Mutating a nanobody against a DUF4176 domain-containing protein

The target was a DUF4176 domain-containing protein from Paenibacillus dendritiformis.

Target sequence: MEKLLPIGSVVRLRNGEKRIMIYGRYQKKVNSELVFDYIACLYPEGNMNPNQAFLFDHDLIEEIYFRGFQDIEELSYNQMLQDYRERVDDSN

Starting nanobody, numbered sequentially along the chain: QVQLVETGGGLVQPGGSLRLSCAASGFNFGDYRVGWARQVPGKGLEWVSYIKRSGSSIYQDSVKGRFTISRDNAKSTVYLQMNSLKPEDTAVYYCATWSSLQRIGEDDDSWGQGTQVTVSS

Modelled complex:
């Protein structure tokens, strides 16, 4: 299972033209058991309407325009997320 | 028109097994999350399992290790293998789909008609 992109990453999704910026990871949809790899807002507009953010998994990303900032703090947090994801995703 | 048709329900004794199937049509099956929920008598609707577009599977704790979800994209079909069945598994089981891309303010679910599973001596 591939590690998630850092927050601040700018991507485009399969069948989409608009660039979007990842601002959250391992995102549970409210009032749902559905968990998504990412939540994103429009680039460059930002999170102007938080009720219209995009939820999607990593395999829907077609192009990465920018990988967000990563330091020791981000790498440590990303490893914690990866451990969580591997614990929950026990299917194959 | 999206259609989901469940089959494979029935009456089984505790400890037995059943395999549910859900045939899907009217959409690009490989692009969706697909799964199962159940309506337990006297309780609300609860999630059982779903399988992501990537092939990763998620299970409710009470069925993990006993139930196995799988999908066959070539046949547009999702399966639920249910082993070691218990009386508390008695429910109407619904097949459901969700888009792999969602907006927070929108629900885009499609549901089948359901199939009855009864676990009783």
């Amino acid at each position: 299972m591939e590690k998630l992109l850092p927050i601040g990453s700018v991507v485009r999704l399969r069948n989409g033209e608009k660039r979007i910026m990842i601002y959250g990871r391992y995102q549970k949809k409210v009032n749902s058991e559905l968990v998504f790899d990412y939540i994103a807002c429009l680039y460059p507009e930002g999170n102007m309407n938080p009720n219209q953010a995009f939820l999607f998994d990593h395999d829907l990303i077609e192009e990465i325009y920018f990988r967000g900032f990563q330091d020791i703090e981000e790498l440590s947090y990303n490893q914690m997320l990866q451990d969580y994801r591997e614990r929950v995703d026990d299917s194959n | 028109q999206v259609q989901l048709v469940e089959t494979g329900g029935g009456l089984v004794q505790p400890g037995g097994s059943l395999r549910l199937s859900c045939a899907a049509s009217g959409f690009n099956f490989g692009d969706y999350r697909v799964g199962w929920a159940r309506q337990v008598p006297g309780k609300g609707l609860e999630w059982v399992s779903y399988i992501k577009r990537s092939g990763s599977s998620i299970y409710q704790d009470s069925v993990k290790g006993r139930f196995t979800i799988s999908r066959d994209n070539a046949k547009s079909t999702v399966y639920l293998q249910m082993n070691s069945l218990k009386p508390e598994d008695t429910a109407v089981y619904y097949c459901a789909t969700w888009s792999s891309l969602q907006r927070i303010g929108e629900d885009d679910d499609s549901w089948g008609q359901g199939t009855q599973v009864t676990v009783s001596s």

All structures and binding outcomes described here came from computational prediction, not from measurement.

The first variant, S100A/R103I in CDR3 of the starting nanobody, left predicted affinity about the same. A100 rested against target L60, which the serine had only grazed. I103 kept the arginine's packing on target F54 but gave up its contacts with Q52, and hydrogen bonds from binder S54 and E106 also disappeared. Gains and losses may have cancelled, and the starting design remained the template, the best design so far and the basis for further mutation.

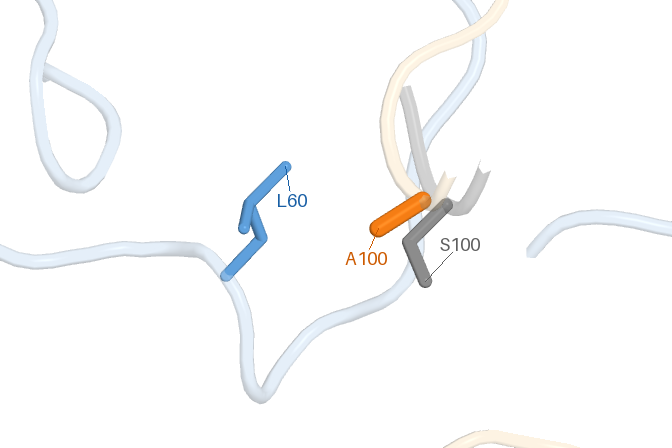
S100A is shown beside target L60, with the old side chain in gray, the new one in orange and target residues in blue. Here and below, any dashes link polar atoms that lie close in one sampled model; the description keeps to bonds found in a majority of the models.

With S57N/L101F, predicted binding was weaker. In CDR2, S57 had lain loosely along target residues V88 to S91, while in CDR3, L101 had packed on target L13, F54 and F56. A rigid phenyl ring might fit that hydrophobic patch poorly, but the variant could not be placed reliably on the target, so the cause stayed uncertain.

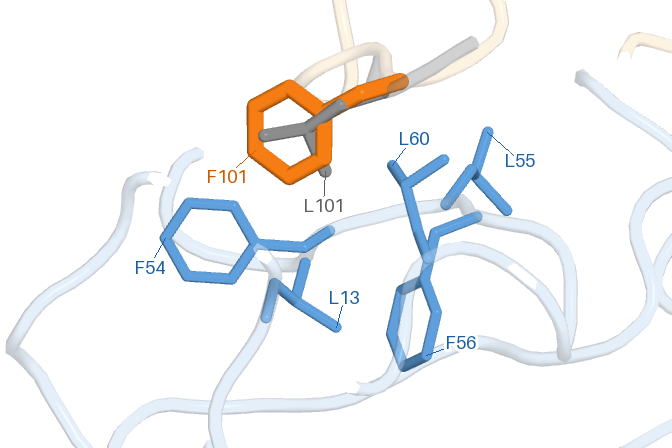
L101F is shown with target L13, F54, L55, F56 and L60.

S57T/I104A gave higher predicted affinity and became the template. T57 was as loosely engaged as the serine had been. In CDR3, A104 gave up the isoleucine's packing on target I39, A53 and L55, but kept its contact with N51 and its backbone hydrogen bond to A53. The contacts did not explain the gain, although they suggested that a large side chain was dispensable at position 104.

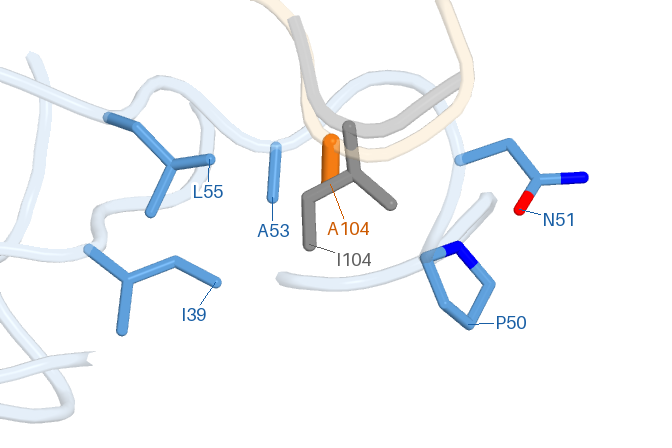
I104A is shown with target I39, P50, N51, A53 and L55.

Predicted affinity fell sharply with R103W/G105K, and no dependable model of the complex emerged. In the template, R103 packed on target Q52 and F54 and hydrogen-bonded to the Q52 backbone, while G105 paired its backbone with that of target N51. Glycine allows close approaches and conformations that other residues resist, so lysine may have disturbed this pairing, though the bulky tryptophan could equally have been responsible.

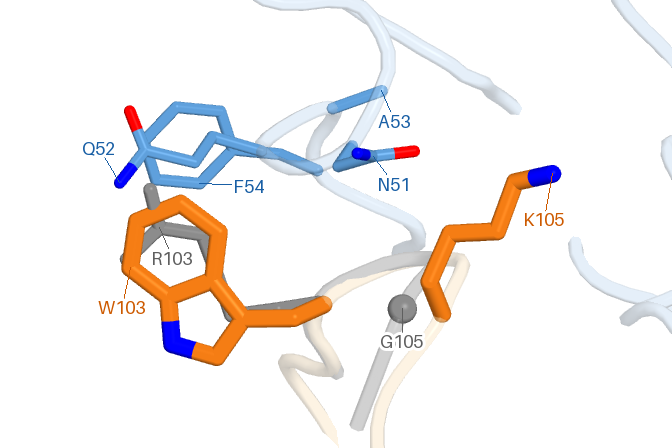
R103W and G105K are shown with target N51, Q52, A53 and F54.

R53E/S100Y also made predicted binding much weaker, leaving the binder's position unresolved. R53 in CDR2 had formed a salt bridge with target D59 and a hydrogen bond to its backbone, despite lying near the positive target R14. Glutamate would face D59 with a like charge. Tyrosine at position 100, where alanine had been tolerated, may also have crowded target L60.

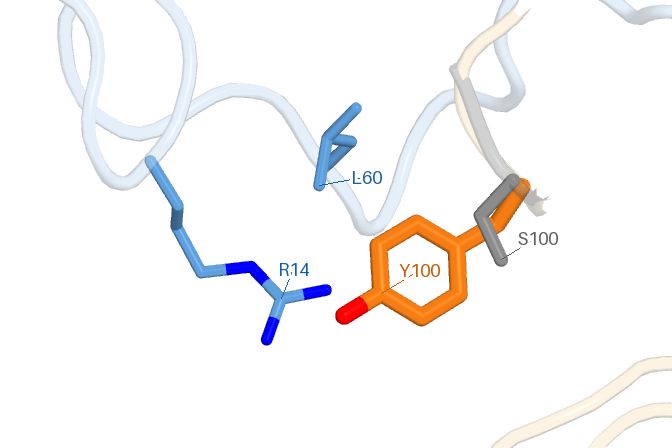
S100Y is shown with target R14 and L60.

For S54Y/R103N, predicted affinity was far lower, again without a trustworthy bound structure. The small S54 of CDR2 had sat against target D59 and hydrogen-bonded to it through its own backbone, an arrangement that a large ring could plausibly disrupt. Asparagine at position 103 would also offer less nonpolar surface to target F54 than the long stem of arginine.

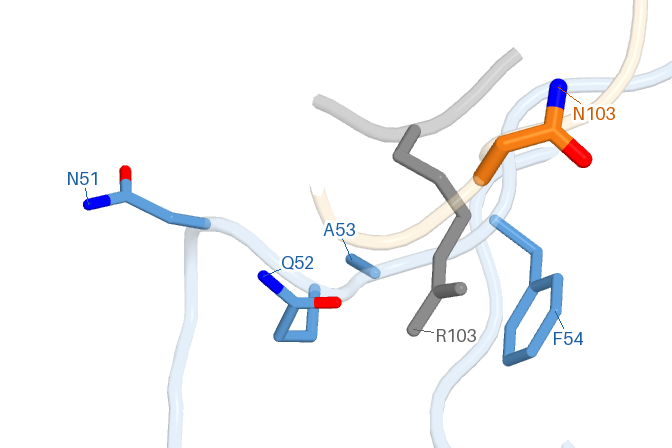
R103N, with the variant laid onto the earlier design's pose, is shown with target N51, Q52, A53 and F54.

I58W/A104S lowered predicted affinity. I58 in CDR2 had packed on target D89, whereas the tryptophan found no lasting partner. S104 kept the backbone pairing with target A53 and exchanged packing on N51 for hydrogen bonds to the backbone of P50, N51 and A53. These extra bonds did not rescue the variant, perhaps because a hydroxyl group must give up bonds to water to make them.

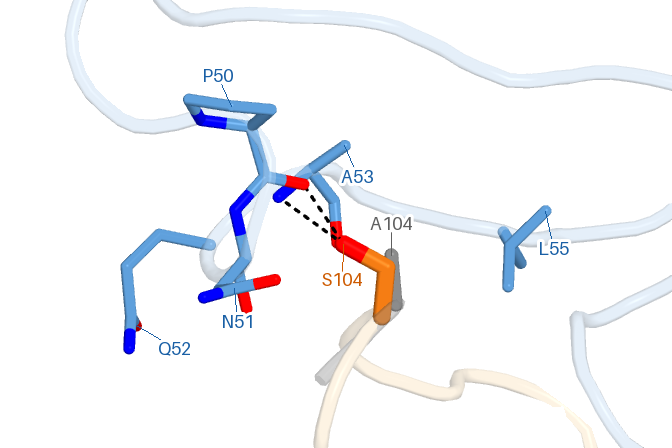
A104S is shown with target P50, N51, Q52, A53 and L55.

Much weaker predicted binding followed D31R/Y50W, for which no convincing complex was obtained. D31 in CDR1 had formed a salt bridge with target R14, and arginine would turn that attraction into repulsion. Y50 in CDR2 had only brushed target L34 and V35, but that did not guarantee room for the wider indole ring.

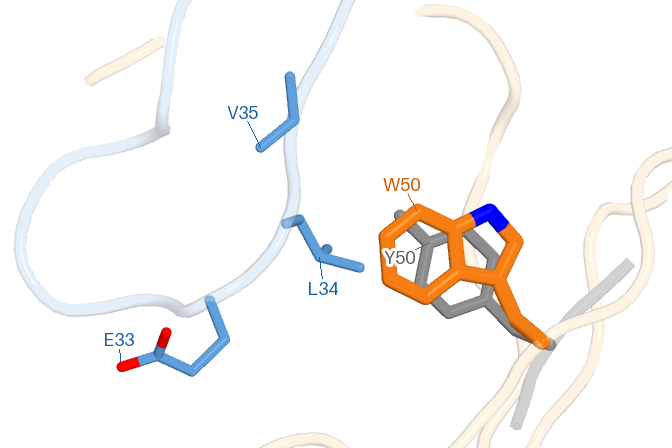
Y50W is shown with target E33, L34 and V35.

Y50W/R53F likewise had far lower predicted affinity and no well-defined placement. Phenylalanine could supply neither the salt bridge nor the side-chain hydrogen bond that R53 had made with target D59. Tryptophan at position 50 had now appeared in two large losses, but each time alongside the removal of a salt bridge, so its own cost was unknown.

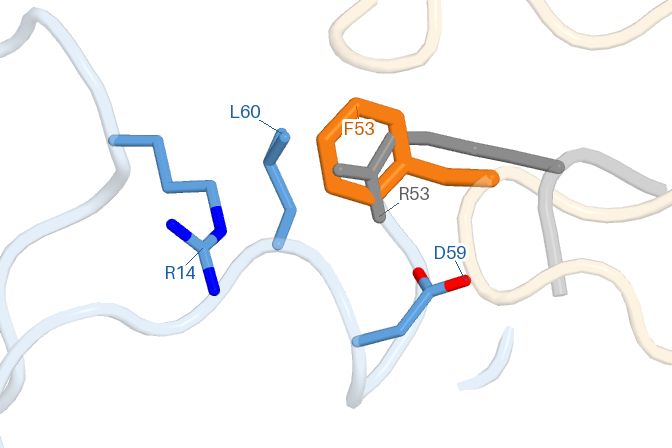
R53F is shown with target R14, D59 and L60.

Predicted binding was stronger with Y50H/R103I, which became the new template. The smaller H50 stayed in light contact with target L34. I103 lost the arginine's hydrogen bond to target Q52 but packed on Q52 and F54, and its backbone bonded to target K29. Its binder neighbors Q102 and A104 gained packing on target L55 and A53, respectively, while binder S54 lost its bond to D59. CDR3 may have settled more snugly, but R103I had brought no gain when paired with S100A, so it could not take sole credit.

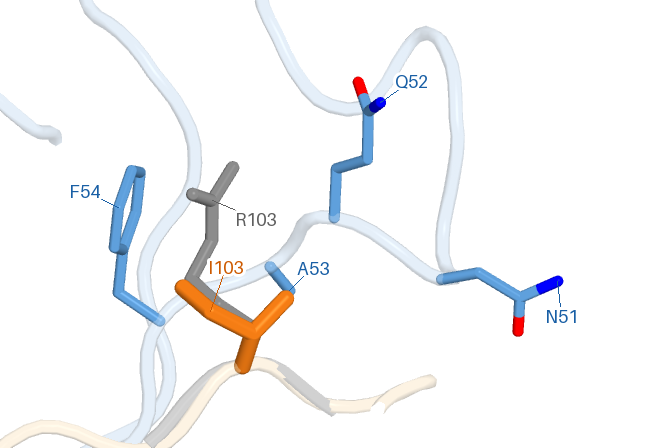
R103I is shown with target N51, Q52, A53 and F54.

The variant I58L/D109Y had lower predicted affinity. Like the isoleucine before it, L58 only skimmed the target around V88, and position 109 in CDR3 made no persistent contact as either aspartate or tyrosine. Binder Y59 gained packing on target N92. Nothing in these contacts accounted for the decline.

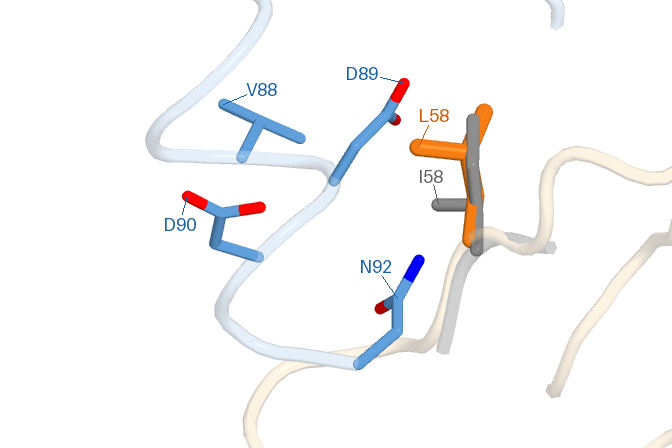
I58L is shown with target V88, D89, D90 and N92.

I58Y/L101T weakened predicted binding. Y58 remained at the fringe of the interface, and T101 merely grazed the target L13, F54 and F56 on which leucine had packed. A short, partly polar side chain probably left this patch poorly covered. New polar contacts from CDR2, including a salt bridge between binder K52 and target D57, did not compensate.

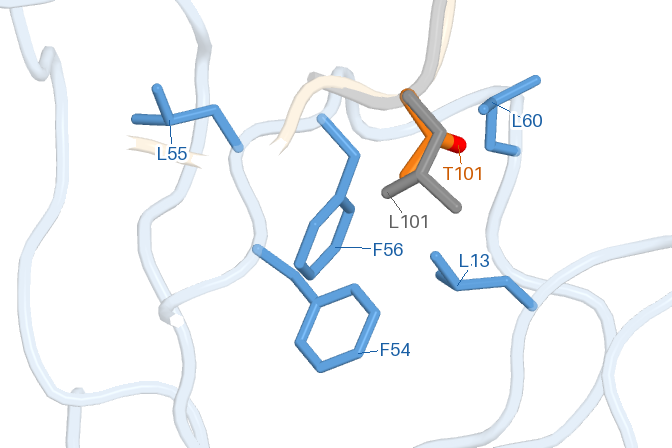
L101T is shown with target L13, F54, L55, F56 and L60.

With S54K/W98V, predicted affinity dropped steeply. K54 packed on target D59 without forming a salt bridge, and V98 in CDR3 still touched target L34, as the tryptophan had. Farther along that loop, I103 lost its bond to target K29 and A104 its packing on target N51. Removing the large tryptophan may have loosened CDR3, or the lysine may have shifted the binder.

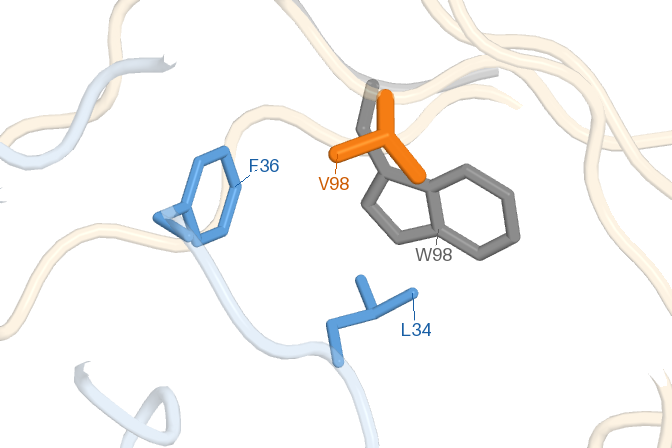
W98V is shown with target L34 and F36.

S54F/E106Y produced far weaker predicted binding as well. Y106 in CDR3 preserved the glutamate's backbone hydrogen bond to target K29. F54 of the binder pressed on target D59, which the serine had only brushed, while binder R53 lost its bond to the D59 backbone and Q102 its packing on K29. Every larger residue tried at position 54 had accompanied a large loss, suggesting limited room beside D59, although none was tested alone.

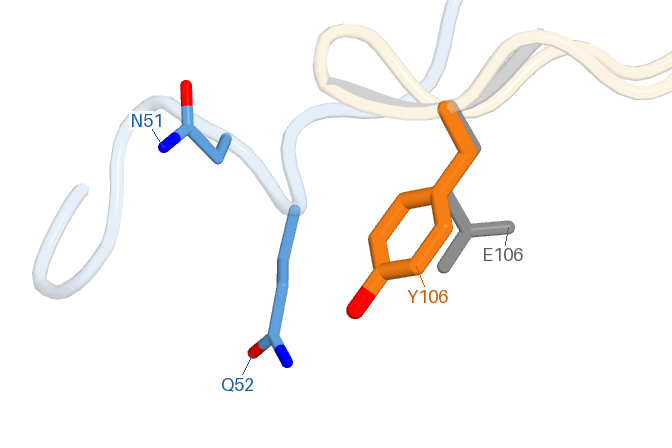
E106Y is shown with target N51 and Q52.

Predicted affinity was lower for R53M/S56L, both in CDR2. Methionine packed on target R14, D59 and L60 but could not reproduce the arginine's salt bridge or hydrogen bond. L56 reached target M1, whereas the serine had lain loosely near D89 and S91. Together with the glutamate and phenylalanine variants, this suggested that pairing with D59 was worth more than relieving the repulsion from R14.

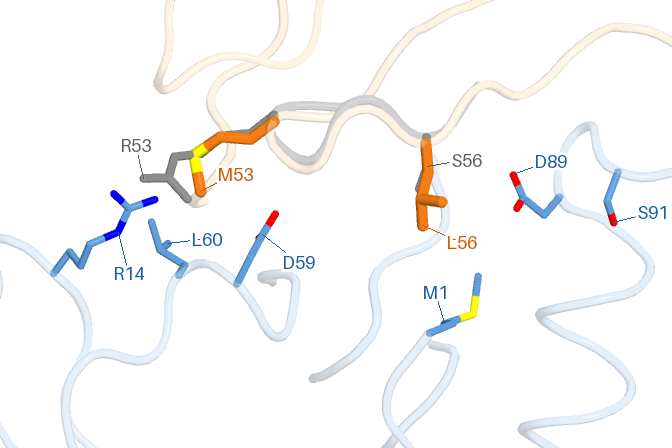
R53M and S56L are shown with target M1, R14, D59, L60, D89 and S91.

Y59S/E106L raised predicted affinity and was carried forward as the template. In CDR2, Y59 had simply packed on target D90, whereas S59 hydrogen-bonded to it through both backbone and side chain. Binder T57 also gained a bond to D90, and R53 and S54 gained packing on target L60 and D59, respectively. L106 kept the backbone bond to target K29. A small hydroxyl side chain plausibly let CDR2 close in on the aspartate, though the leucine may have contributed.

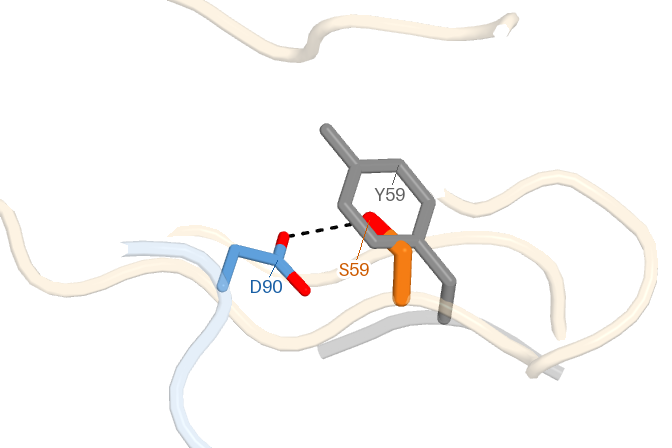
Y59S is shown with target D90.

I58L/L101I made no clear difference to predicted binding, so the template was kept. L58 retained the backbone hydrogen bond to target D90 and added packing on V88. I101 stayed on target L13 but traded F54 and F56 for L60. The hydrophobic patch appeared to accept another aliphatic residue of the same size.

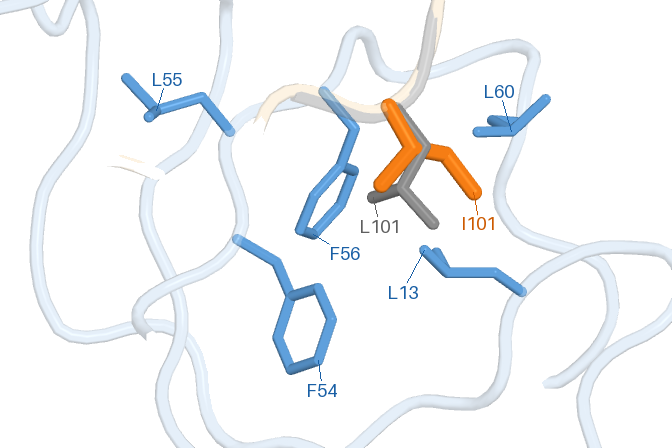
L101I is shown with target L13, F54, L55, F56 and L60.

R33Y/L106E gave weaker predicted binding. In CDR1, Y33 still packed on target F36, but it replaced the arginine's salt bridge to target D57 with a hydrogen bond and lost the bond to the V35 backbone. Binder R53 also lost contacts with target R14, D59 and L60. The restored E106 kept the backbone bond to target K29. The missing charge at position 33 was a likely cause, although the reversion could not be excluded.

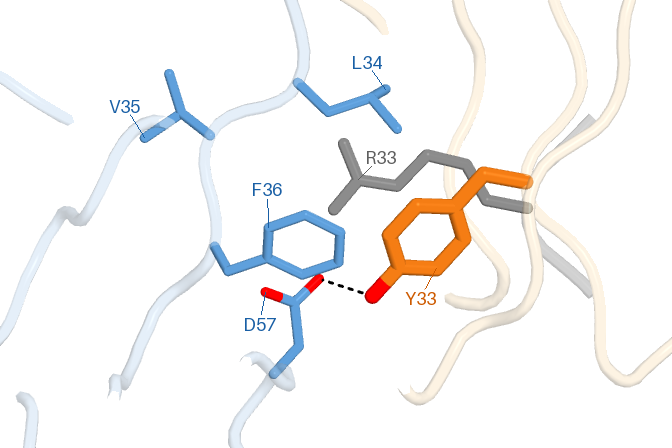
R33Y is shown with target L34, V35, F36 and D57.

The best design overall combined Y50H/S57T/Y59S/R103I/I104A/E106L. Its interface was modelled with confidence, and its predicted affinity was far higher than that of the starting nanobody.

Final sequence: QVQLVETGGGLVQPGGSLRLSCAASGFNFGDYRVGWARQVPGKGLEWVSHIKRSGSTISQDSVKGRFTISRDNAKSTVYLQMNSLKPEDTAVYYCATWSSLQIAGLDDDSWGQGTQVTVSS

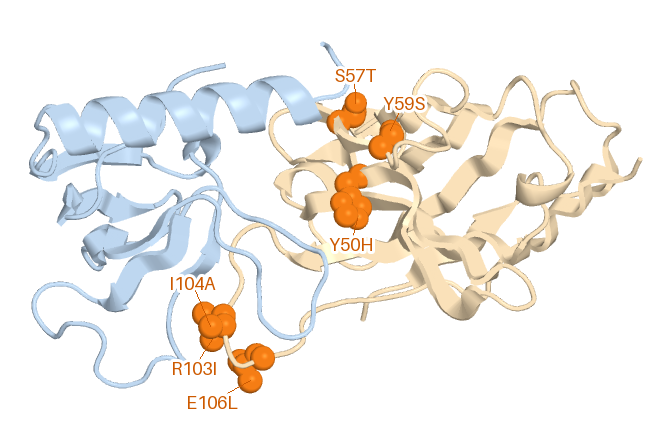
The final complex is shown with the target in pale blue, the binder in pale orange and the side chains that differ from the start as orange spheres.

Against this target, the predictions favored a CDR3 whose backbone paired with target N51, A53 and L55 and hydrogen-bonded to K29. That loop did best with leucine or isoleucine at position 101 on the patch around target L13, isoleucine at 103 against F54, and small residues at 104 and 105, namely alanine and glycine. W98 stayed against target L34, and Q102 against K29, F36 and L55. The target's aspartates were best met by polar binder residues: R33 for D57, R53 for D59, and the small hydroxyl side chains of T57 and S59 for D90.

The predictions disfavored replacing either arginine, enlarging S54, putting phenylalanine or threonine at 101, and introducing large aromatic rings at 50, 58, 100 or 103. Because mutations were always made in pairs, these preferences remained inferences. Most of the retained mutations made a side chain smaller, and a close backbone fit with well-matched charges appeared to count for more than added bulk.